User: The target is muconolactone Delta-isomerase from Actinomycetes.

Target sequence: MLFIARMTVEFSESLSPEEIREYQQREKAYSAALQEKGIMKAIWRVAGQYSNYSIYNVRDHDHLHEIMTGFPMFQYMDIKIEPLSRHPNALHYYFQE

Starting antibody Fv: VH: EVQLVESGGGLVQPKGSLKLSCATSGFVFSTSIMHWVRQAPGKDLEWVARIERRSNNYATYYAASVKDRITISRDDSQSMLYLEMNSLRSEDTAMYYCVRVSYNEEGTPEYFWGQGTTLTVSS VL: EIQMTQTTSSLSASLGDRVTISCRASQDIDKRLNWYQQQPDGAVKLLIYYASYLQSGVPSRFSGSGSGTDYSLTITNLEQEDIATYFCQQYVSDVYTFGGGTKLEIK

This is the structural model for those sequences.
């Protein structure tokens, strides 16, 4: 099942610079693992914002929830999610079985 | 290209009321932490109030000197910050600044200050 | 509320000098302290955050240090543009407070 998420990061003022850096390191590692597993299919920076668009291929909605809540920065993120399906004008199908 | 423009200041009588506004543009307002800071003529900076962003349920905090007389609020759809002030006193005479706090993609805080609007409470 | 004290209200120094501005908190603030520069025209900018981290675009001749209740801002090799008032500000509690400011003048 394919989803697009828009994620915006908003840190608390109470976080130290070291705590922010630790979250960023853990987030980078988590994101890299999702890409290696083929779960996160794309990630793009929204230019000029601490935001991304990222595309996820998950088994079901429970798997999507597990992936989303597993982000180290989850408590500091605003996440908007939309389901995607194949477009009839696509030149290539997104996934092979 | 980030702009914070305060307005609504002026001359008011003691015990009067006033609502200050801060019109914002050039950034994502809904993700910003917003503050009001004031400075009486020839005096120190004084923090007045803070309002958290949407993801923190717009939690509000106030300085003791203004507690119960002041309400900070925001309208994310209009990109507006407000400060409603009641029971005004002569010590409320000051330049009022709108202040934006957000974090860039490197995790560094960014602070932007407006040019201010003046509130004068007649003696 | 946490009180922030800058015991020196004004300071006079020469170009090229080193100065240190002190800030004391009424209780432990665990490095949740910012330093601001206010220009004579009223413009304010952040210099130092979390007691010792230099904000982007601020010259390296500015530095911050301290822990617990005692903090300082050091400016080396003073330049003409350093004529300003310097404020510390704590953010450990939900209610933020500023120090009284230190006005720096170059003779």
């Amino acid at each position: 099942m394919l989803f697009i998420a828009r994620m915006t990061v908003e840190f608390s003022e109470s976080l130290s610079p070291e705590e922010i850096r630790e979250y960023q390191q853990r987030e980078k590692a988590y994101s890299a693992a999702l890409q290696e597993k083929g779960i996160m299919k794309a990630i793009w920076r929204v230019a000029g914002q601490y935001s991304n668009y990222s595309i996820y291929n998950v088994r079901d909605h429970d798997h999507l929830h597990e992936i989303m809540t597993g982000f180290p920065m989850f408590q500091y993120m605003d996440i908007k999610i939309e389901p995607l399906s194949r477009h009839p004008n696509a030149l290539h199908y997104y996934f092979q079985e | 290209e980030v702009q914070l423009v305060e307005s609504g200041g002026g001359l008011v009588q003691p015990k009067g009321s006033l609502k200050l506004s801060c019109a914002t543009s050039g950034f994502v307002f809904s993700t910003s932490i917003m503050h009001w800071v004031r400075q009486a003529p020839g005096k120190d900076l004084e923090w007045v109030a803070r309002i958290e962003r949407r993801s923190n349920n717009y939690a509000t905090y106030y300085a003791a000197s203004v507690k119960d007389r002041i309400t900070i609020s925001r309208d994310d759809s209009q990109s507006m910050l407000y400060l409603e002030m009641n029971s005004l006193r002569s010590e409320d005479t000051a330049m009022y600044y709108c202040v934006r706090v957000s974090y860039n993609e490197e995790g560094t805080p960014e602070y932007f200050w407006g040019q201010g609007t003046t509130l004068t409470v007649s003696s | 509320e946490i009180q922030m004290t800058q015991t020196t209200s004004s300071l006079s120094a020469s170009l090229g000098d080193r100065v240190t501005i002190s800030c004391r908190a009424s209780q432990d603030i665990d490095k949740r302290l910012n330093w601001y520069q206010q220009q004579p025209d009223g413009a304010v900018k952040l210099l130092i955050y979390y007691a010792s981290y230099l904000q982007s675009g601020v010259p390296s001749r500015f530095s911050g240090s301290g822990s617990g209740t005692d903090y300082s801002l050091t400016i080396t090799n003073l330049e003409q543009e350093d004529i300003a008032t310097y404020f510390c500000q704590q953010y450990v509690s939900d209610v933020y407070t500023f120090g009284g400011g230190t006005k720096l003048e170059i003779k």

Advisor: Every structure here, and every gain, loss or tie, is a computed estimate rather than a measurement.

User: With the heavy (H:) and light (L:) chains each numbered sequentially, what does changing H:glutamate 105 to isoleucine do?

Advisor: The design ties with the starting one in silico, so H:Glu105 stays. In CDR-H3, the glutamate forms a salt bridge with the target's Arg45. Isoleucine gives up the charge but lies against Arg45 and Tyr50, and that nonpolar contact may make up the difference.

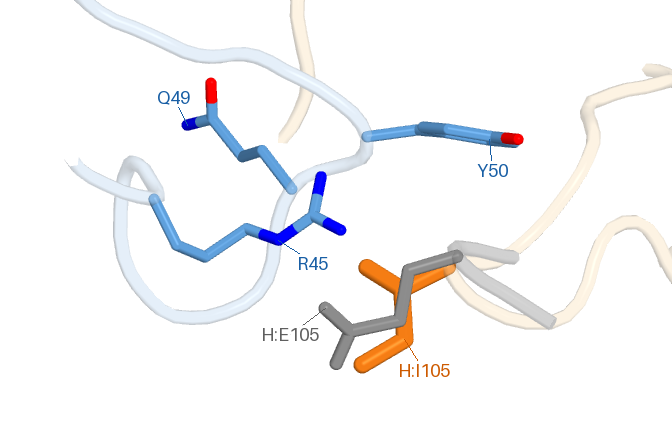
H:glutamate 105 to isoleucine, with the old side chain gray, the new one orange, and the target's Arg45, Gln49 and Tyr50 blue. Each close-up shows one of several predicted models, with close polar atoms joined by dashes; only those that persist from model to model count as bonds in the text.

User: What about H:valine 101 to phenylalanine, in the same loop?

Advisor: This outperforms the start in silico and becomes the best design so far. Both side chains rest against the target's Glu13, but the larger ring may fill the space more fully and settle the loop. Consistent with that, H:Tyr111 gains a hydrogen bond to Glu13, while H:Glu105 meets the target's Gln49 and bonds to Arg45 through its own backbone.

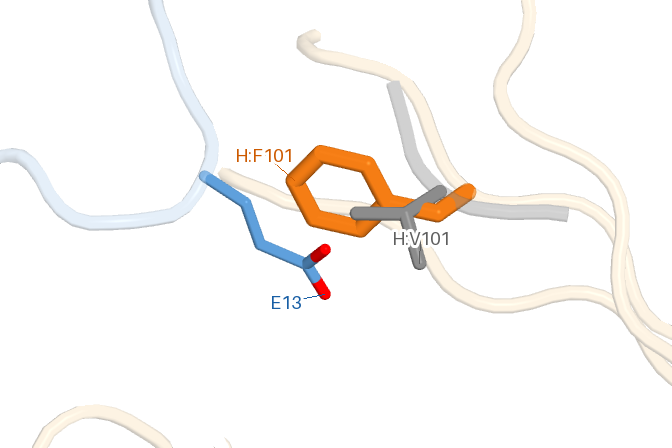
H:valine 101 to phenylalanine, beside the target's Glu13.

User: And taking H:phenylalanine 101 to tyrosine?

Advisor: Tyrosine underperforms in silico, so phenylalanine remains. The ring still touches the target's Glu13, and H:Ile33 gains contact there, but H:Tyr103 loses its hydrogen bond to the target's Ser12 backbone. The added hydroxyl finds no partner and may disturb the loop.

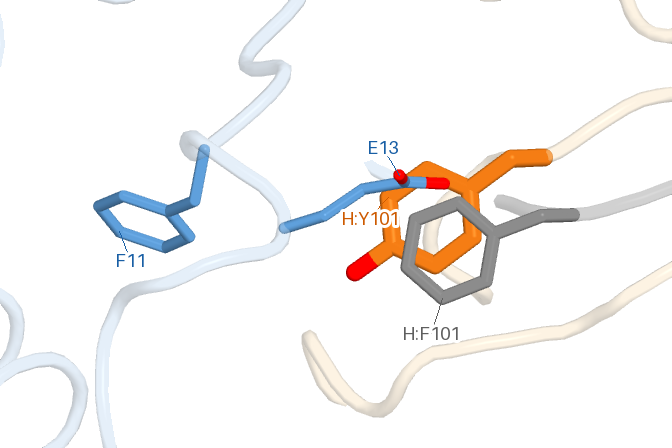
H:phenylalanine 101 to tyrosine, with the target's Phe11 and Glu13.

User: How does H:arginine 53 to tyrosine fare in CDR-H2?

Advisor: In silico it outperforms the best design so far and takes its place. Arginine forms a salt bridge with the target's Glu10 and hydrogen bonds to the backbone of Glu10 and Phe11. Tyrosine keeps only the Phe11 bond and lies against Glu10, which H:Thr31 no longer touches. Meanwhile H:His35 gains a hydrogen bond to the target's Glu13, and L:Tyr91 meets its Ser14. A rigid ring may suit this target loop better than a flexible, charged side chain.

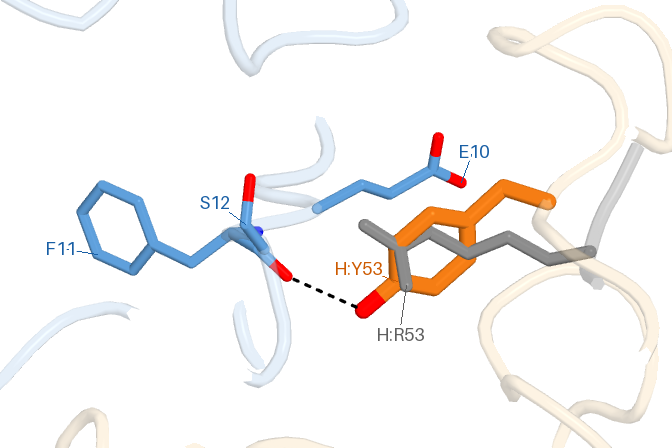
H:arginine 53 to tyrosine, with the target's Glu10, Phe11 and Ser12.

User: In CDR-L1, what happens with L:arginine 32 to histidine?

Advisor: The result is about level in silico, and arginine is kept. Histidine loses the salt bridge to the target's Glu19, but preserves the hydrogen bond to the Ser14 backbone and nestles against that residue. L:Tyr49 also picks up the target's Pro17. The salt bridge seems replaceable.

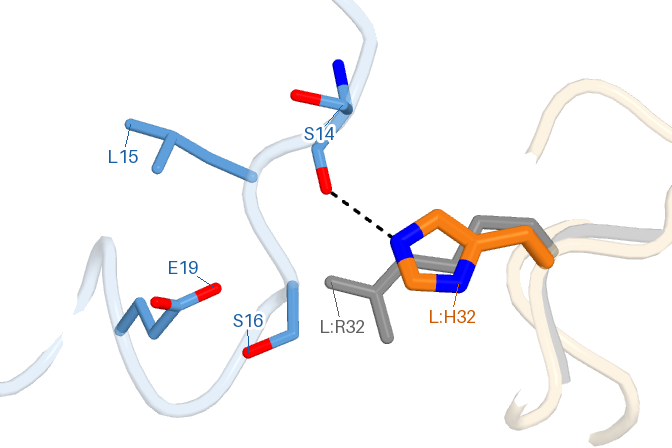
L:arginine 32 to histidine, with the target's Ser14, Leu15, Ser16 and Glu19.

User: What does H:threonine 31 to asparagine do in CDR-H1?

Advisor: It makes no clear difference in silico and is not adopted. Threonine sits against the target's Thr8, whereas asparagine only grazes Thr8, Glu10, Gln49 and Ser51. The threonine contact apparently contributes little.

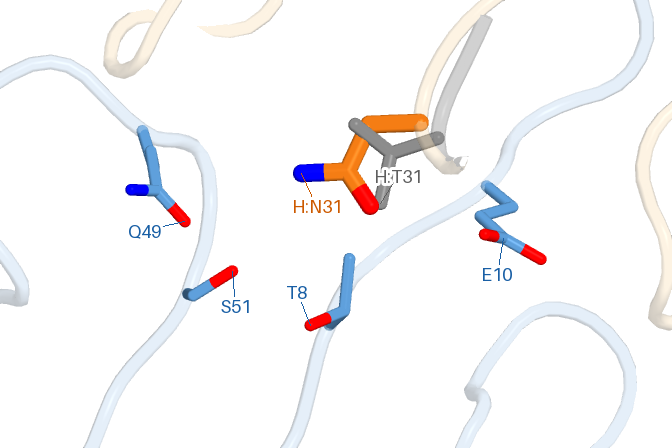
H:threonine 31 to asparagine, with the target's Thr8, Glu10, Gln49 and Ser51.

User: And L:tyrosine 53 to arginine, in CDR-L2?

Advisor: That design underperforms in silico, so tyrosine stays. Both residues touch the target's Pro17, and arginine turns a hydrogen bond with Glu18 into a salt bridge. Aromatic rings pair well with proline, and an exposed charge pair probably cannot repay the loss of that fit.

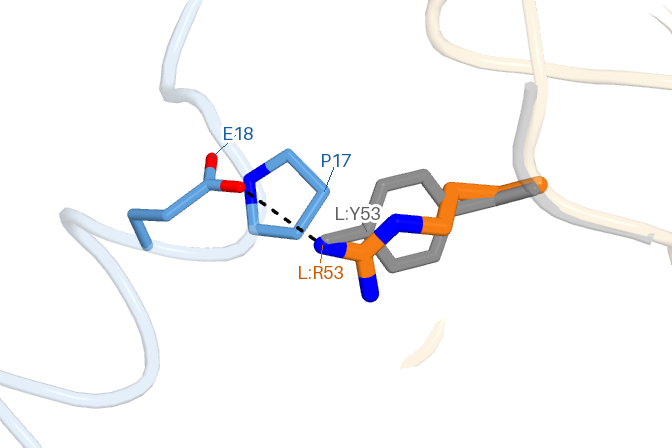
L:tyrosine 53 to arginine, with the target's Pro17 and Glu18.

User: What if H:serine 30 to asparagine comes together with H:glycine 107 to valine?

Advisor: The pair underperforms by a wide margin in silico, and both are dropped. Position 30 goes from brushing the target's Glu10 to brushing Asp78 and Lys80. Glycine hardly reaches the target, while valine presses against its helix at Pro17, Ile20 and Arg21. Hydrogen bonds vanish from H:Tyr53 to the target's Phe11, H:Ser55 to Glu10, and H:Glu105 to Arg45. The added bulk may shift the binder, though neither change can be blamed alone.

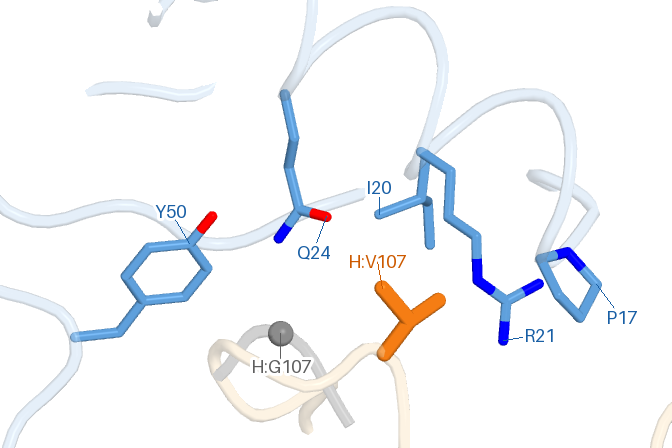
H:glycine 107 to valine, with the target's Pro17, Ile20, Arg21, Gln24 and Tyr50.

User: How about H:serine 55 to lysine, in CDR-H2?

Advisor: Lysine underperforms serine in silico and is set aside. Serine donates a hydrogen bond to the target's Glu10. Lysine stretches along Glu10, Tyr76 and Met77 without forming a salt bridge, which suggests that a short, well-placed donor is worth more here than a positive charge.

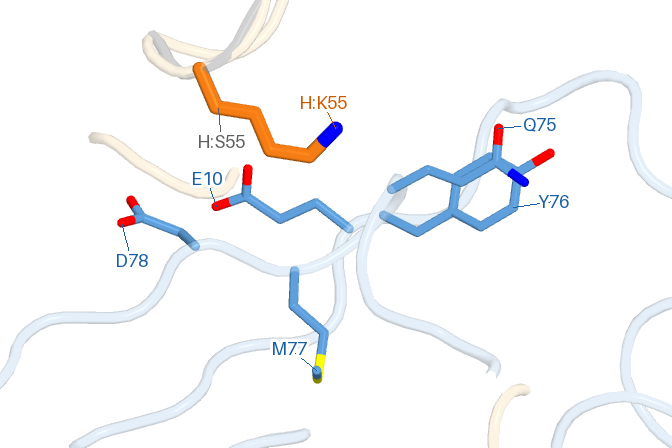
H:serine 55 to lysine, with the target's Glu10, Gln75, Tyr76, Met77 and Asp78.

User: What comes of H:phenylalanine 101 to histidine?

Advisor: It heavily underperforms the best design so far in silico, leaving phenylalanine in place. Histidine still touches the target's Glu13 and adds a hydrogen bond to Glu10, but H:Ser55 loses its own bond to Glu10 and H:Tyr53 its bond to Phe11. The polar ring may draw Glu10 away from CDR-H2. As with tyrosine, polarity seems unwelcome at this position.

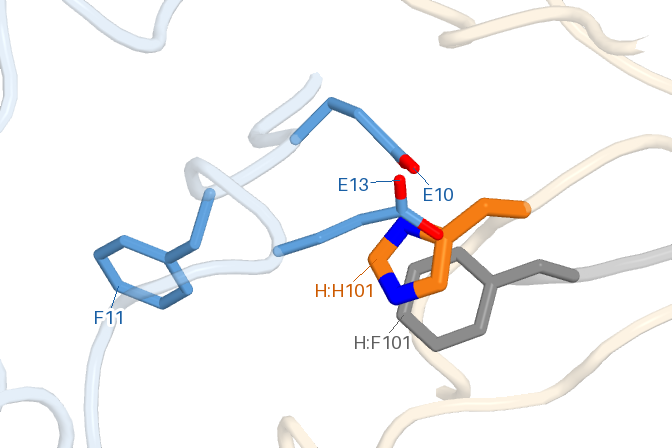
H:phenylalanine 101 to histidine, with the target's Glu10, Phe11 and Glu13.

User: And H:glycine 107 to tryptophan, on its own?

Advisor: In silico, tryptophan underperforms, so glycine is retained. Where glycine only skims the surface, the large ring contacts the target's Val9, Phe11, Ile20, Gln24 and Tyr50. However, H:Glu105 loses its backbone bond to Arg45 and its contact with Gln49, and H:Thr31 leaves Thr8. The Arg45 bond also disappears in the design with valine here, so CDR-H3 may need glycine's small size or flexibility.

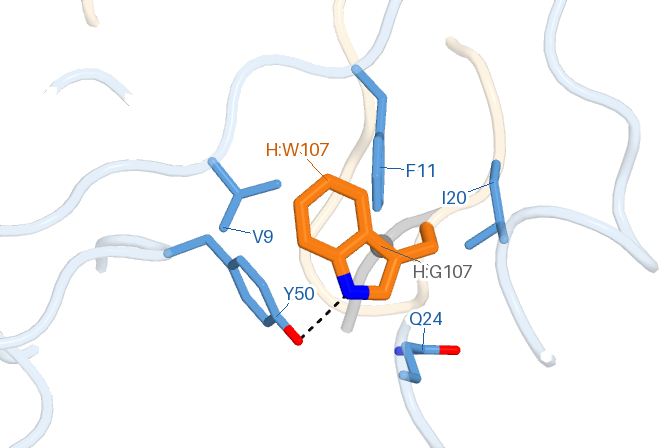
H:glycine 107 to tryptophan, with the target's Val9, Phe11, Ile20, Gln24 and Tyr50.

User: What is the effect of H:tyrosine 53 to phenylalanine?

Advisor: The design underperforms in silico, and tyrosine stays. The ring still lies against the target's Glu10, and H:Thr31 regains contact there, but without the hydroxyl the bond to the Phe11 backbone is gone. Arginine makes that bond without a ring, so tyrosine's advantage probably lies in offering both.

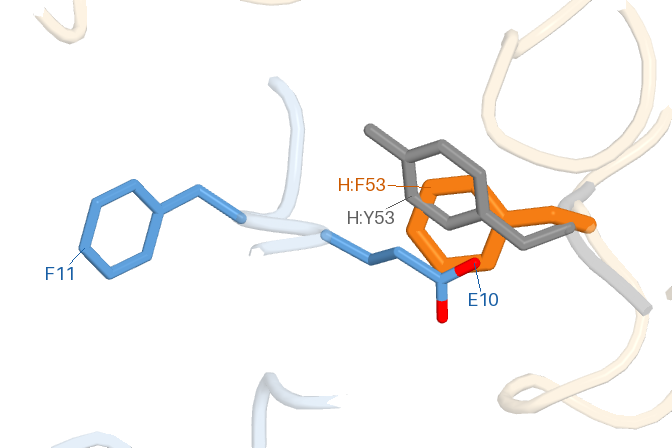
H:tyrosine 53 to phenylalanine, with the target's Glu10 and Phe11.

User: Suppose H:threonine 31 to asparagine is combined with H:serine 102 to valine?

Advisor: Together they outperform the best design so far in silico, and both are carried forward. Asparagine now keeps the contact with the target's Thr8 and adds a hydrogen bond to Gln49. Neither serine nor valine at position 102 holds a lasting contact with the target. Since asparagine alone is neutral, valine may help indirectly by shaping CDR-H3, but it is never tested alone and the contacts do not reveal its role.

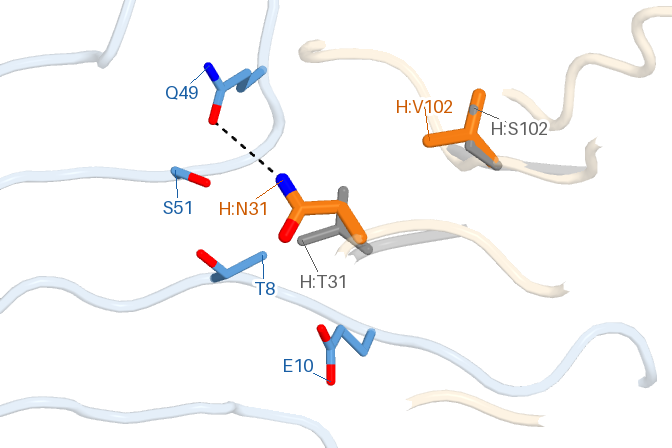
H:threonine 31 to asparagine and H:serine 102 to valine, with the target's Thr8, Glu10, Gln49 and Ser51.

User: What about H:arginine 54 to lysine along with H:phenylalanine 101 to tyrosine?

Advisor: This combination underperforms in silico, and neither change is kept. Arginine forms a salt bridge with the target's Asp78, despite the like charge of Lys80 nearby, whereas the shorter lysine finds no stable partner. Tyrosine still touches the target's Glu13, but H:Tyr103 loses contact with Ser12. Tyrosine at position 101 already underperforms by itself, so lysine's share is uncertain.

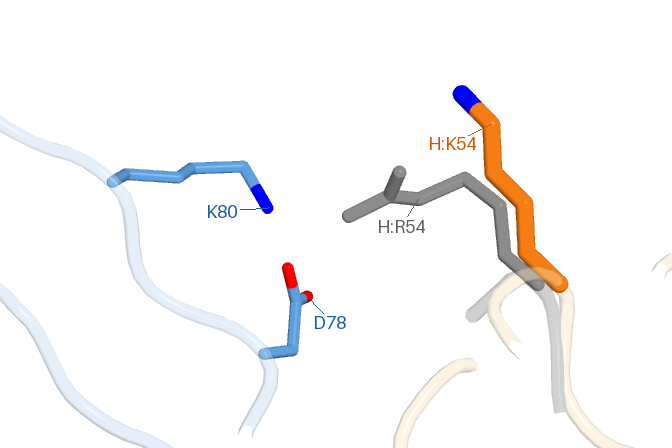
H:arginine 54 to lysine, with the target's Asp78 and Lys80.

User: And H:histidine 35 to asparagine, in CDR-H1?

Advisor: Asparagine underperforms in silico, so histidine remains. Histidine forms a hydrogen bond with the target's Glu13, which asparagine appears too short to reach. H:Tyr103 also parts from the target's Ser12 and L:Tyr91 from Ser14, suggesting that holding Glu13 steadies the surrounding loop.

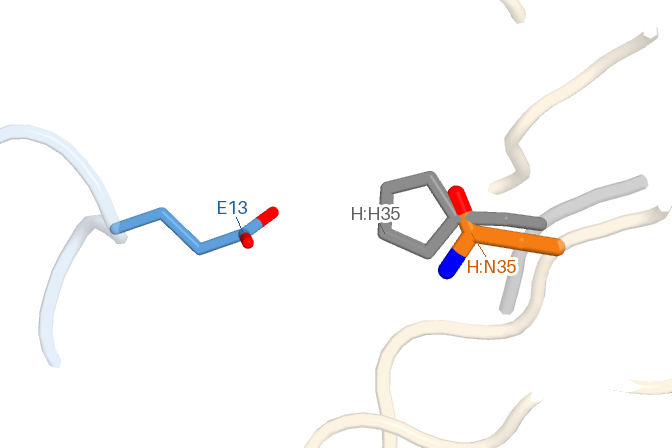
H:histidine 35 to asparagine, beside the target's Glu13.

User: Which design comes out best overall?

Advisor: It is the one carrying H:Asn31, H:Tyr53, H:Phe101 and H:Val102, with the light chain unchanged. It far outperforms the start in silico, and its interface is predicted with confidence.

Final sequence: VH: EVQLVESGGGLVQPKGSLKLSCATSGFVFSNSIMHWVRQAPGKDLEWVARIEYRSNNYATYYAASVKDRITISRDDSQSMLYLEMNSLRSEDTAMYYCVRFVYNEEGTPEYFWGQGTTLTVSS VL: EIQMTQTTSSLSASLGDRVTISCRASQDIDKRLNWYQQQPDGAVKLLIYYASYLQSGVPSRFSGSGSGTDYSLTITNLEQEDIATYFCQQYVSDVYTFGGGTKLEIK

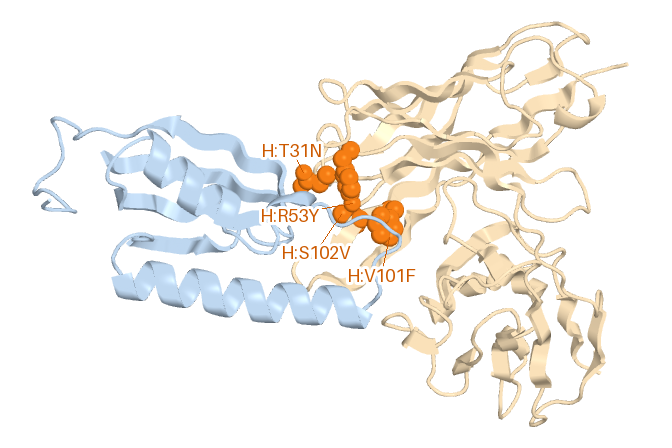
The whole final complex, with the target pale blue, the binder pale orange, and side chains that differ from the start as orange spheres.

User: What does this target want from a binder?

Advisor: The predictions favor a close grip on the target's loop from Glu10 to Ser14. Its Glu13 takes hydrogen bonds from H:His35, H:Tyr111 and L:Tyr96, and is flanked by H:Ile33, L:Tyr91 and a nonpolar ring at H:Phe101. Around the target's Glu10 and Phe11, they favor a hydroxyl-bearing ring at H:Tyr53 and a short donor at H:Ser55, while H:Tyr103 covers Phe11, Ser12 and Ile20.

Further out, the target's Pro17 is met by L:Tyr49, L:Tyr50 and L:Tyr53, its Asp78 by H:Arg54, and its Gln49 by the amide of H:Asn31, which helps only alongside H:Val102. H:Glu105 and L:Arg32 each tolerate a replacement that gives up a salt bridge.

The predictions disfavor polar rings in place of H:Phe101, bulk in place of H:Gly107, shortening H:His35, and positive charges in place of H:Ser55 or L:Tyr53. Extra contacts tend not to pay when they cost existing hydrogen bonds.